# Design review: a nanobody against a Spirochaetota carrier domain

A serine at the start of a helix, set in an Asp-Ser-Ile motif, marks this site on a carrier domain-containing protein from Spirochaetota. In carrier domains, such a serine typically bears the phosphopantetheine arm. The helix it begins mixes acidic and aliphatic side chains.

Target sequence: MANSDDLKKIIVDIVKDSDVTINTINDDTILIGEDGLFFDSIDVLELIVEIEKKYGIKIKDNHIINEKFNTFKSLDEFITENAKK

Starting nanobody, 125 residues: QVQLVESGGGLVQAGGSLRLSCAASGRTSSISIMGWFRQAPGKEREFVAAISWGRGRTYYADSVKGRFTISRDNAKNTVYLQMNSLKPEDTAVYYCAANTDIYYNILVPGGVQYWGQGTQVTVSS

Co-folded model of the target and the binder:
């Protein structure tokens, strides 16, 4: 799905780091955690909001964040499985 | 553990202003984000505003944007909610919320790790 590039754009816009671009994000890119791109709670909150808005998903369960937001691949798969059109 | 104590609630006329305070104590060095929720009679607890502890970034529910301002005083481990242009529909118990774990979603009640006891805000017409 073309949503892979759209999701990367969301991440790039939130992180606001010149070293992070659509081309530097791959399946193994860690999103949340000690080595992740997001280490400010508002950045994680903004990611949730933008995903809910873009893909029509409701993320109410903390276990979804812990299980699905680990890497770009896990998040992209979660969105693909749950997105509304 | 983190303890949260709200203050500043009360009765105010519509169009008025009120400032809430929430003091955090305990293991406050691990706090990543603090915020406010509110619960009107017969309704579910809803998100109002949040502020990050690191960079001080803020986020607001649409219903309060432009009227409410969240701020913090890191030296006192305290957050404030300045409420202006108050309406009767703002009447609620206001709860302070805090998270220490970035994996917890402070936008929803089920994602909040630490709650305060609540302070009543009543806006009369």
């Amino acid at each position: 799905m073309a949503n892979s590039d759209d999701l990367k754009k969301i991440i790039v816009d939130i992180v606001k780091d010149s070293d992070v671009t659509i081309n530097t994000i791959n399946d193994d890119t860690i999103l949340i955690g000690e080595d992740g791109l997001f280490f400010d709670s508002i950045d994680v909150l903004e990611l949730i909001v933008e995903i809910e808005k873009k893909y029509g998903i409701k993320i109410k369960d903390n276990h979804i964040i812990n299980e699905k937001f680990n890497t770009f691949k896990s998040l992209d798969e979660f969105i693909t499985e749950n997105a509304k059109k | 553990q983190v303890q949260l104590v709200e203050s500043g609630g009360g009765l105010v006329q519509a169009g008025g202003s009120l400032r809430l305070s929430c003091a955090a104590s305990g293991r406050t060095s691990s706090i990543s984000i603090m915020g406010w929720f509110r619960q009107a009679p017969g309704k579910e607890r809803e998100f109002v505003a949040a502020i990050s502890w690191g960079r001080g970034r803020t986020y607001y529910a649409d219903s309060v944007k432009g009227r409410f301002t969240i701020s913090r005083d890191n030296a006192k481990n305290t957050v404030y909610l300045q409420m202006n242009s108050l309406k009767p529909e703002d009447t609620a118990v206001y709860y302070c919320a805090a998270n220490t774990d970035i994996y917890y979603n402070i936008l929803v009640p089920g994602g909040v790790q630490y709650w305060g006891q609540g302070t009543q805000v009543t806006v009369s017409s």

Numbering runs sequentially along each chain, with no antibody scheme applied. All structures and binding effects here come from computation, and none from measurement.

At the start, the binder's CDR1 meets target Ser41 and Ile42. CDR2 reaches the acidic Asp40, Asp43 and Glu46, while CDR3 stretches from Ile32 and Phe39 across the helix to Asn62, Ile65 and Asn66. Each variant is made from the working design, meaning the best so far, and is compared with it. Swaps always refer to the binder.

1. S29F replaces a CDR1 serine that has no steady contact with the target. Predicted binding is worse than for the working design. The variant has no reliable pose, so contacts cannot explain the loss. One possibility is that a large ring disturbs the loop without reaching the target. Ser29 stays.

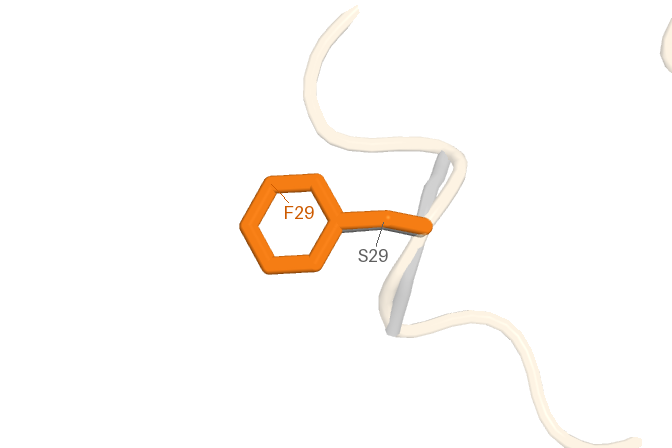
S29F laid onto the earlier design's pose, with no target residue near enough to draw; in close-ups the old side chain is gray, the new one orange and target residues blue. In every panel, a dashed line is a polar contact in that particular model; the text goes by what most predictions agree on, which may be fewer bonds.

2. S32Y+R55Q changes CDR1 Ser32, which hydrogen-bonds to target Ser41, and CDR2 Arg55, which rests on target Asp40 and forms a salt bridge with Asp43. The pair is predicted to be strongly unfavorable for binding. No dependable placement emerges. Tyrosine may crowd Ser41 and glutamine gives up the charge pairing, but the two effects cannot be separated. Neither swap is kept.

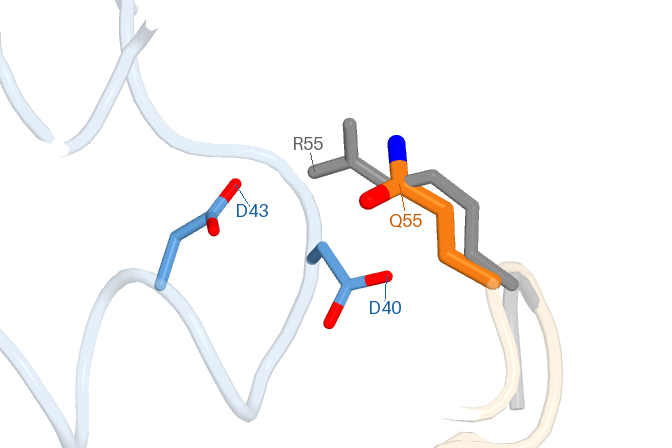
R55Q laid onto the earlier design's pose, with target Asp40 and Asp43.

3. Y104I+I106E alters two CDR3 residues: Tyr104 lies against target Asn62, and Ile106 only grazes target Leu45. The computed result is weaker binding, and the complex cannot be modelled with confidence. Losing the ring at Asn62 could hurt, as could adding an acid near an already acidic helix. Both swaps are dropped.

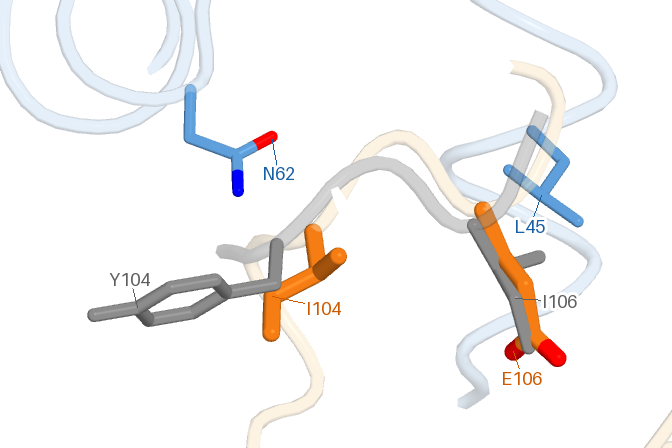
Y104I+I106E with target Leu45 and Asn62.

4. L107V shortens the CDR3 leucine that sits on target Leu45. Against the working design, it likely loses on binding. Its pose is uncertain, but valine is shorter and branches closer to the backbone, so it may fail to reach the hydrophobic face of the helix. Leu107 stays.

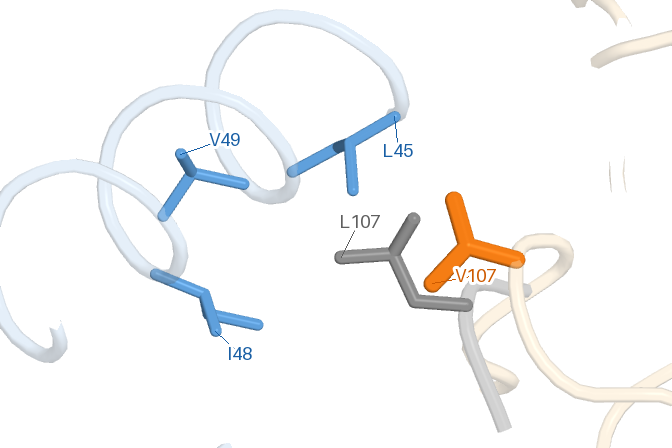
L107V with target Leu45, Ile48 and Val49.

5. S52A removes the hydroxyl from a CDR2 serine that contacts target Ile42. In short, binding is likely worse. No trustworthy pose is available to show why. Since the swap takes away little else, the hydroxyl probably matters, either for shaping the loop or for meeting the polar surface near target Asp40. Ser52 stays.

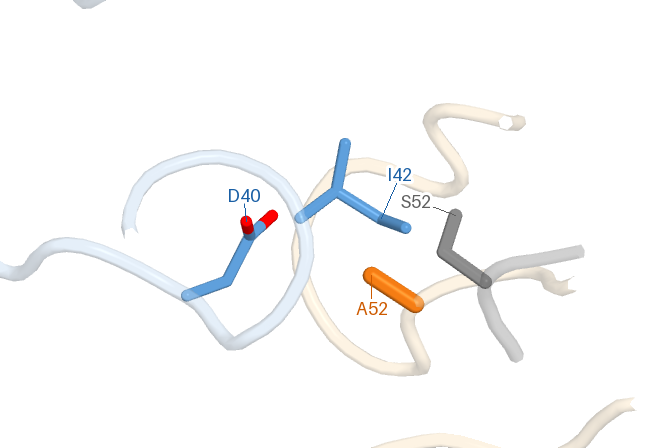
S52A with target Asp40 and Ile42.

6. L107K puts a long, charged side chain in place of the leucine on target Leu45. The prediction is worse than for the working design, again without a settled pose. Although the target is acidic, this patch consists of Leu45, Ile48 and Val49, which offer a charge no partner. With the valine result, this suggests that both leucine's reach and its nonpolar character count. The swap is discarded.

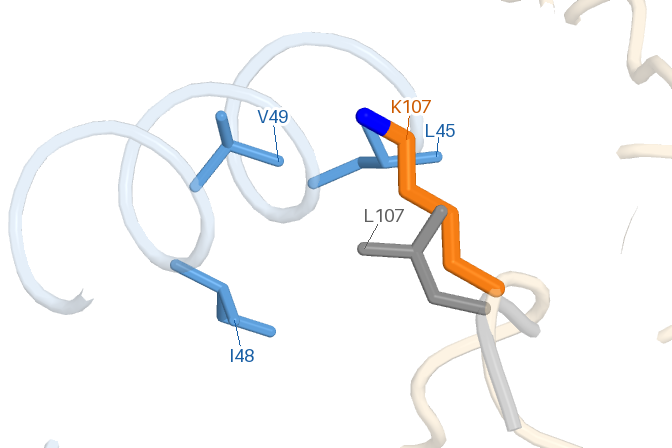
L107K laid onto the earlier design's pose, with target Leu45, Ile48 and Val49.

7. R55M+V108Y replaces CDR2 Arg55, with its contacts to target Asp40 and Asp43, and CDR3 Val108, which just brushes target Lys60. The pair is favorable for predicted binding. Met55 gives up the salt bridge, but lies on Asp40 and hydrogen-bonds to it through the binder backbone. Tyr108 settles against Lys60 and hydrogen-bonds to target Glu52. Binder Arg57 gains packing on Asp40 and Asp43 while losing its bridge to Glu46, and binder Tyr59 picks up Ile42. The tyrosine plausibly extends the interface, though the credit cannot be divided. Both swaps enter the working design.

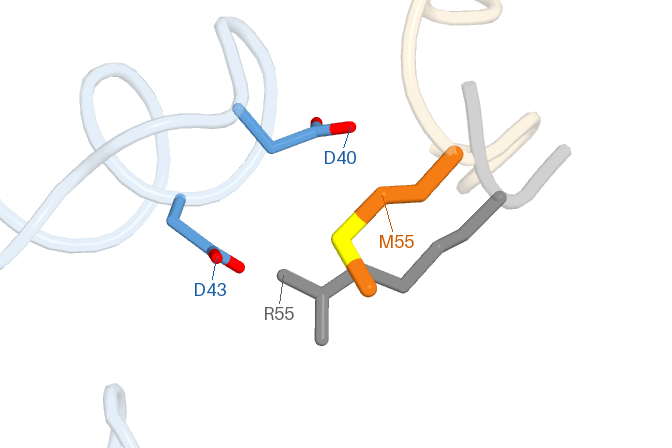
R55M with target Asp40 and Asp43.

8. S32V+Y108I changes Ser32, now only lightly touching target Ser41, and Tyr108, which engages target Glu52 and Lys60. Binding is computed to be weaker. Val32 remains marginal, and Ile108 keeps Lys60 but cannot hydrogen-bond to Glu52. Binder Tyr103 and Gly110 regain hydrogen bonds to target Ile32 and Asn62, while the packing that Arg57 and Tyr59 had just acquired disappears. Loss of the tyrosine is a plausible cause, but it is not isolated. Neither swap is kept.

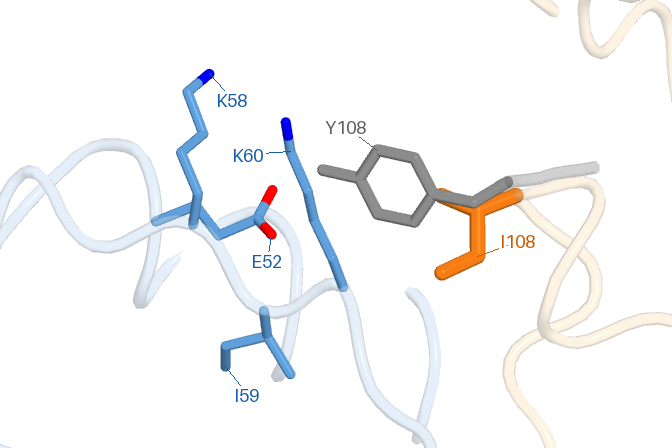
Y108I with target Glu52, Lys58, Ile59 and Lys60.

9. S32F+G110V enlarges two residues in slight contact, Ser32 with target Ser41 and CDR3 Gly110 with target Asn62. This variant likely ties with the working design on binding. Phe32 hydrogen-bonds to Ser41 through its backbone, and Val110 skims target Lys60. Binder Arg57 recovers its bridge to Glu46 but loses packing on Asp43, and binder Ile102 leaves Ser41 and Val44. Gains and losses may cancel, and the result shows that a ring can fit at position 32. The working design is unchanged.

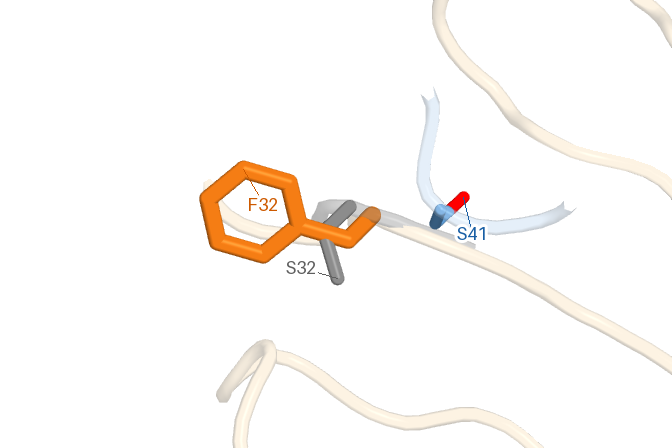
S32F with target Ser41.

10. S52N lengthens Ser52, which at this stage hydrogen-bonds to target Asp40 and contacts Ile42. The likely outcome is worse binding. Asn52 hydrogen-bonds to target Asp40, Asp43 and the backbone of Phe38, but no longer rests on Ile42. Binder Met55 and Arg57 both lose their hold on Asp40, so the new bonds seem to come at the neighbors' expense. With alanine also predicted to be worse, this position appears to need both small size and a hydroxyl. Ser52 stays.

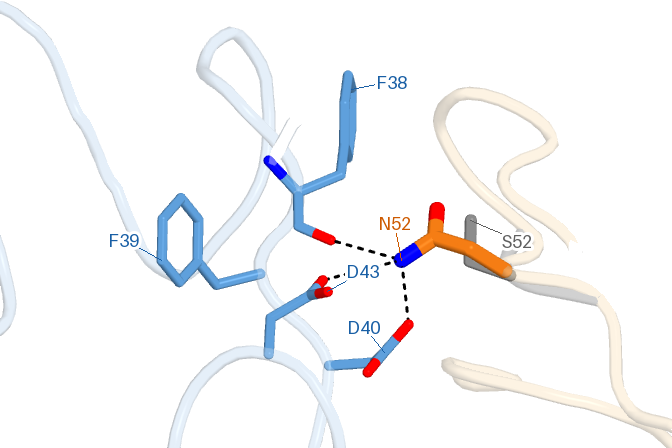
S52N, with the old binder laid onto the new pose, beside target Phe38, Phe39, Asp40 and Asp43.

11. S32A+Y108F strips the hydroxyls from Ser32, in light contact with target Ser41, and Tyr108, which bonds to target Glu52 and lies on Lys60. Predicted binding is far worse than for the working design, and no credible pose remains. Phenylalanine keeps the ring but cannot make the bond to Glu52. That suggests a role for the tyrosine hydroxyl, although Ala32 may share the blame. Both swaps are dropped.

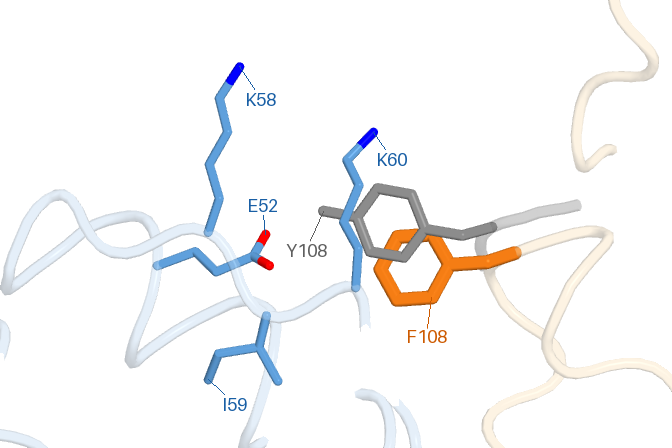
Y108F with target Glu52, Lys58, Ile59 and Lys60.

12. T58D+G110Q changes CDR2 Thr58, at the fringe of target Ile42, and Gly110, at the fringe of target Asn62. The pair is neutral for predicted binding. Asp58 stays peripheral, and Gln110 only brushes Lys60 and Asn62. Binder Asn105 gains target Ile65, while Arg57 loses packing on Asp40 and Asp43, and Ile102 loses target Ile32. Both positions probably lie too near the rim to matter much. Neither swap is carried forward.

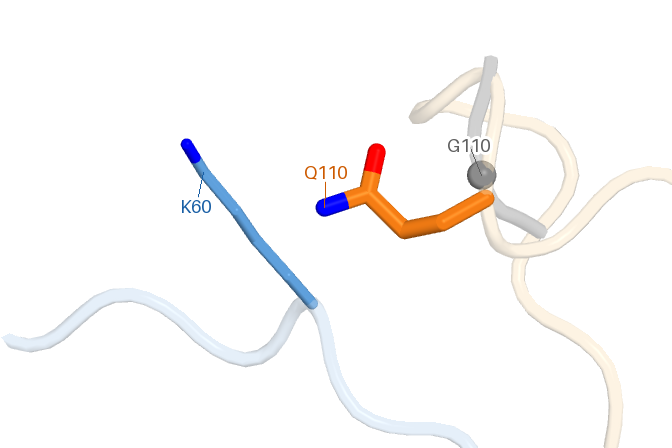
G110Q with target Lys60.

13. R57K changes the CDR2 arginine that lies across target Asp40, Ile42 and Asp43 and forms a salt bridge with Asp43. The computation gives tighter binding. Lys57 keeps the bridge and the packing on Ile42 and Asp43, but leaves Asp40. Binder Tyr104 gains a hydrogen bond to target Asn62 as Asn105 loses one, and the contacts of Tyr59 with Ile42 and of Ile102 with Ile32 lapse. These shifts do not clearly explain the gain; a slimmer cation may simply fit better. Lys57 joins the working design.

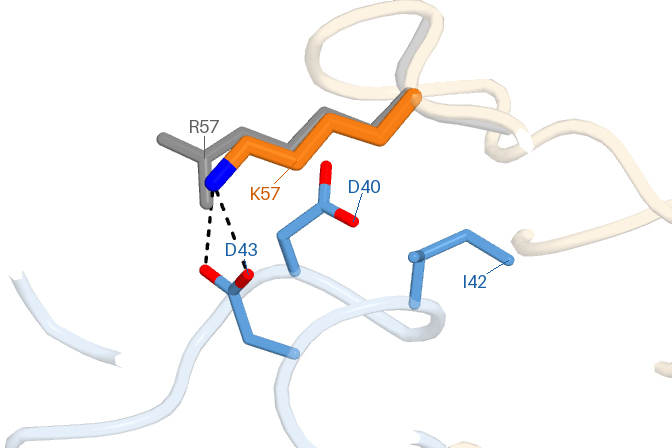
R57K with target Asp40, Ile42 and Asp43.

14. I106W places a large ring at a CDR3 position that hardly touches target Leu45. Compared with the working design, it likely loses on binding. Trp106 makes no more of Leu45 than isoleucine does. Binder Ser32, Met55 and Lys57 gain contacts around target Phe39 to Ser41, but Tyr104 loses both its packing and its hydrogen bond at Asn62. The added bulk may pull CDR3 away from that end of the site. Ile106 stays.

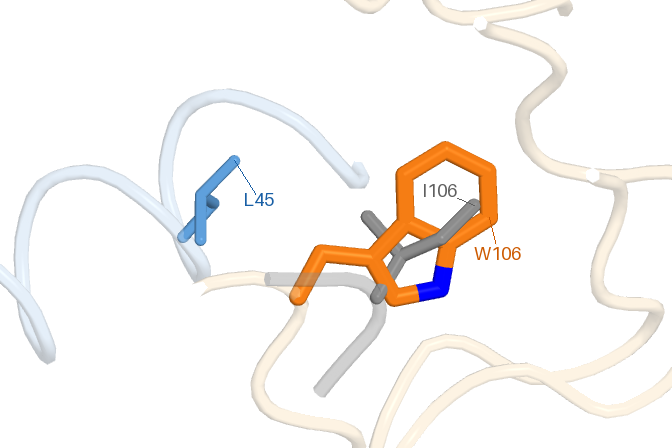
I106W with target Leu45.

15. Y108T shrinks Tyr108, whose contact in the current model is with target Lys60. Put briefly, binding is likely much worse, and the variant finds no convincing pose. This single swap shows that the prediction depends heavily on position 108. Threonine has a hydroxyl, but presumably lacks the reach and the flat surface to lie along the lysine. Tyr108 stays.

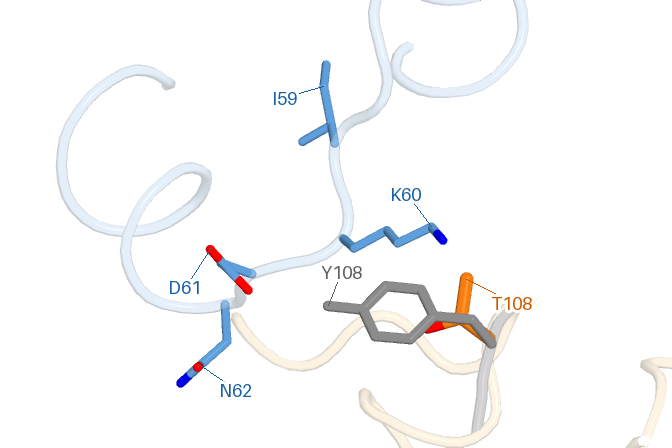
Y108T laid onto the earlier design's pose, with target Ile59, Lys60, Asp61 and Asn62.

16. Y59D replaces the CDR2 tyrosine that now covers target Leu45 and Glu46. The prediction falls far below the working design. Asp59 loses both contacts and merely grazes Ile42. The swap removes a broad packing surface and brings a negative charge near Glu46, and both changes probably cost. Tyr59 stays.

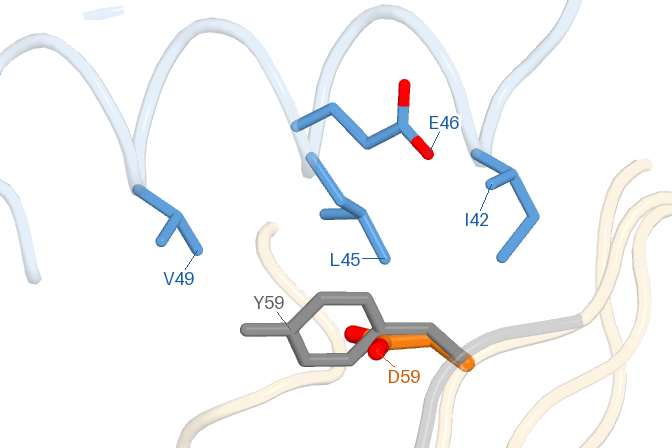
Y59D with target Ile42, Leu45, Glu46 and Val49.

17. Y59L+Y108N replaces Tyr59, on target Leu45 and Glu46, and Tyr108, on target Lys60. The pair is predicted to be highly unfavorable for binding. Leu59 meets Ile42 and Leu45 but not Glu46, and Asn108 trades the Lys60 contact for a hydrogen bond to the backbone of target Ile59. Binder Lys57 gains Asp40, while Tyr104 loses its bond to Asn62. Smaller side chains seem unable to replace the rings, though either swap could dominate. Neither is kept.

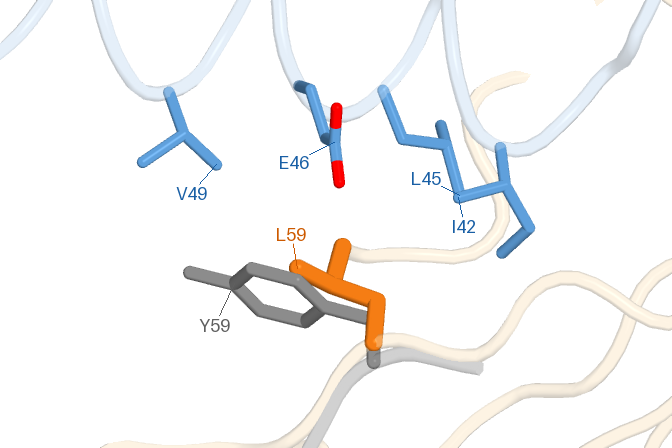
Y59L with target Ile42, Leu45, Glu46 and Val49.

18. Y103H changes the CDR3 tyrosine that nestles among target Ile32, Ile65 and Asn66. Computed binding is tighter. His103 touches the same residues, so the contacts do not account for the gain. A smaller, more polar ring may suit a spot bordered by both isoleucines and an asparagine. His103 enters the working design.

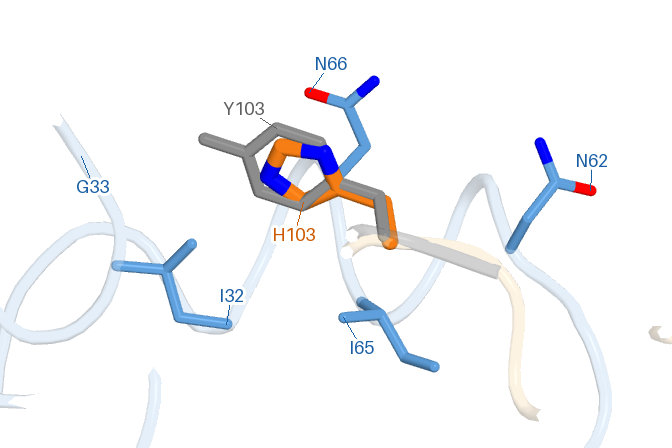
Y103H with target Ile32, Gly33, Asn62, Ile65 and Asn66.

The best design overall carries R55M+R57K+Y103H+V108Y. It is predicted to bind far better than the starting nanobody, with moderate confidence in the modelled interface.

Final sequence: QVQLVESGGGLVQAGGSLRLSCAASGRTSSISIMGWFRQAPGKEREFVAAISWGMGKTYYADSVKGRFTISRDNAKNTVYLQMNSLKPEDTAVYYCAANTDIHYNILYPGGVQYWGQGTQVTVSS

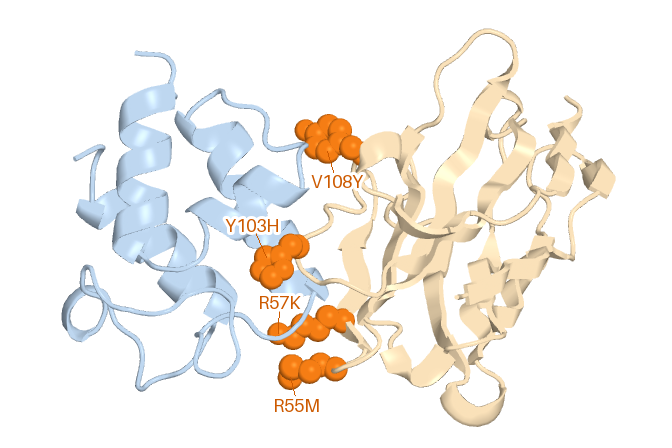
The final complex, with the target pale blue, the binder pale orange and the side chains that differ from the start as orange spheres.

At the start of the target helix, the predictions favor serine at binder position 52, against Asp40 and Ile42, and lysine over arginine at 57, paired with Asp43. Methionine at 55 sits well on Asp40, though it is only tested alongside Tyr108. Binder Ile33 and Ile102, never varied, supply nonpolar packing around target Phe39, Ser41, Ile42 and Val44.

Along the helix, they favor tyrosine at binder position 59 over target Leu45 and Glu46, and leucine at 107 on Leu45. Beyond it, they favor tyrosine at 108, lying on Lys60 and able to reach Glu52, and histidine at 103 among Ile32, Ile65 and Asn66. Binder Tyr104 on Asn62 and Asn105 on Ile48 and the Ile59 backbone complete the interface. Positions 58 and 110 appear tolerant, while 32 remains unresolved because it never changes alone.

The predictions argue against shrinking the tyrosines at 59 and 108, putting charge at 59 or 107, shortening Leu107, replacing Ser52, and adding large rings at 29 or 106. Extra hydrogen bonds are not expected to help when they displace the packing around them.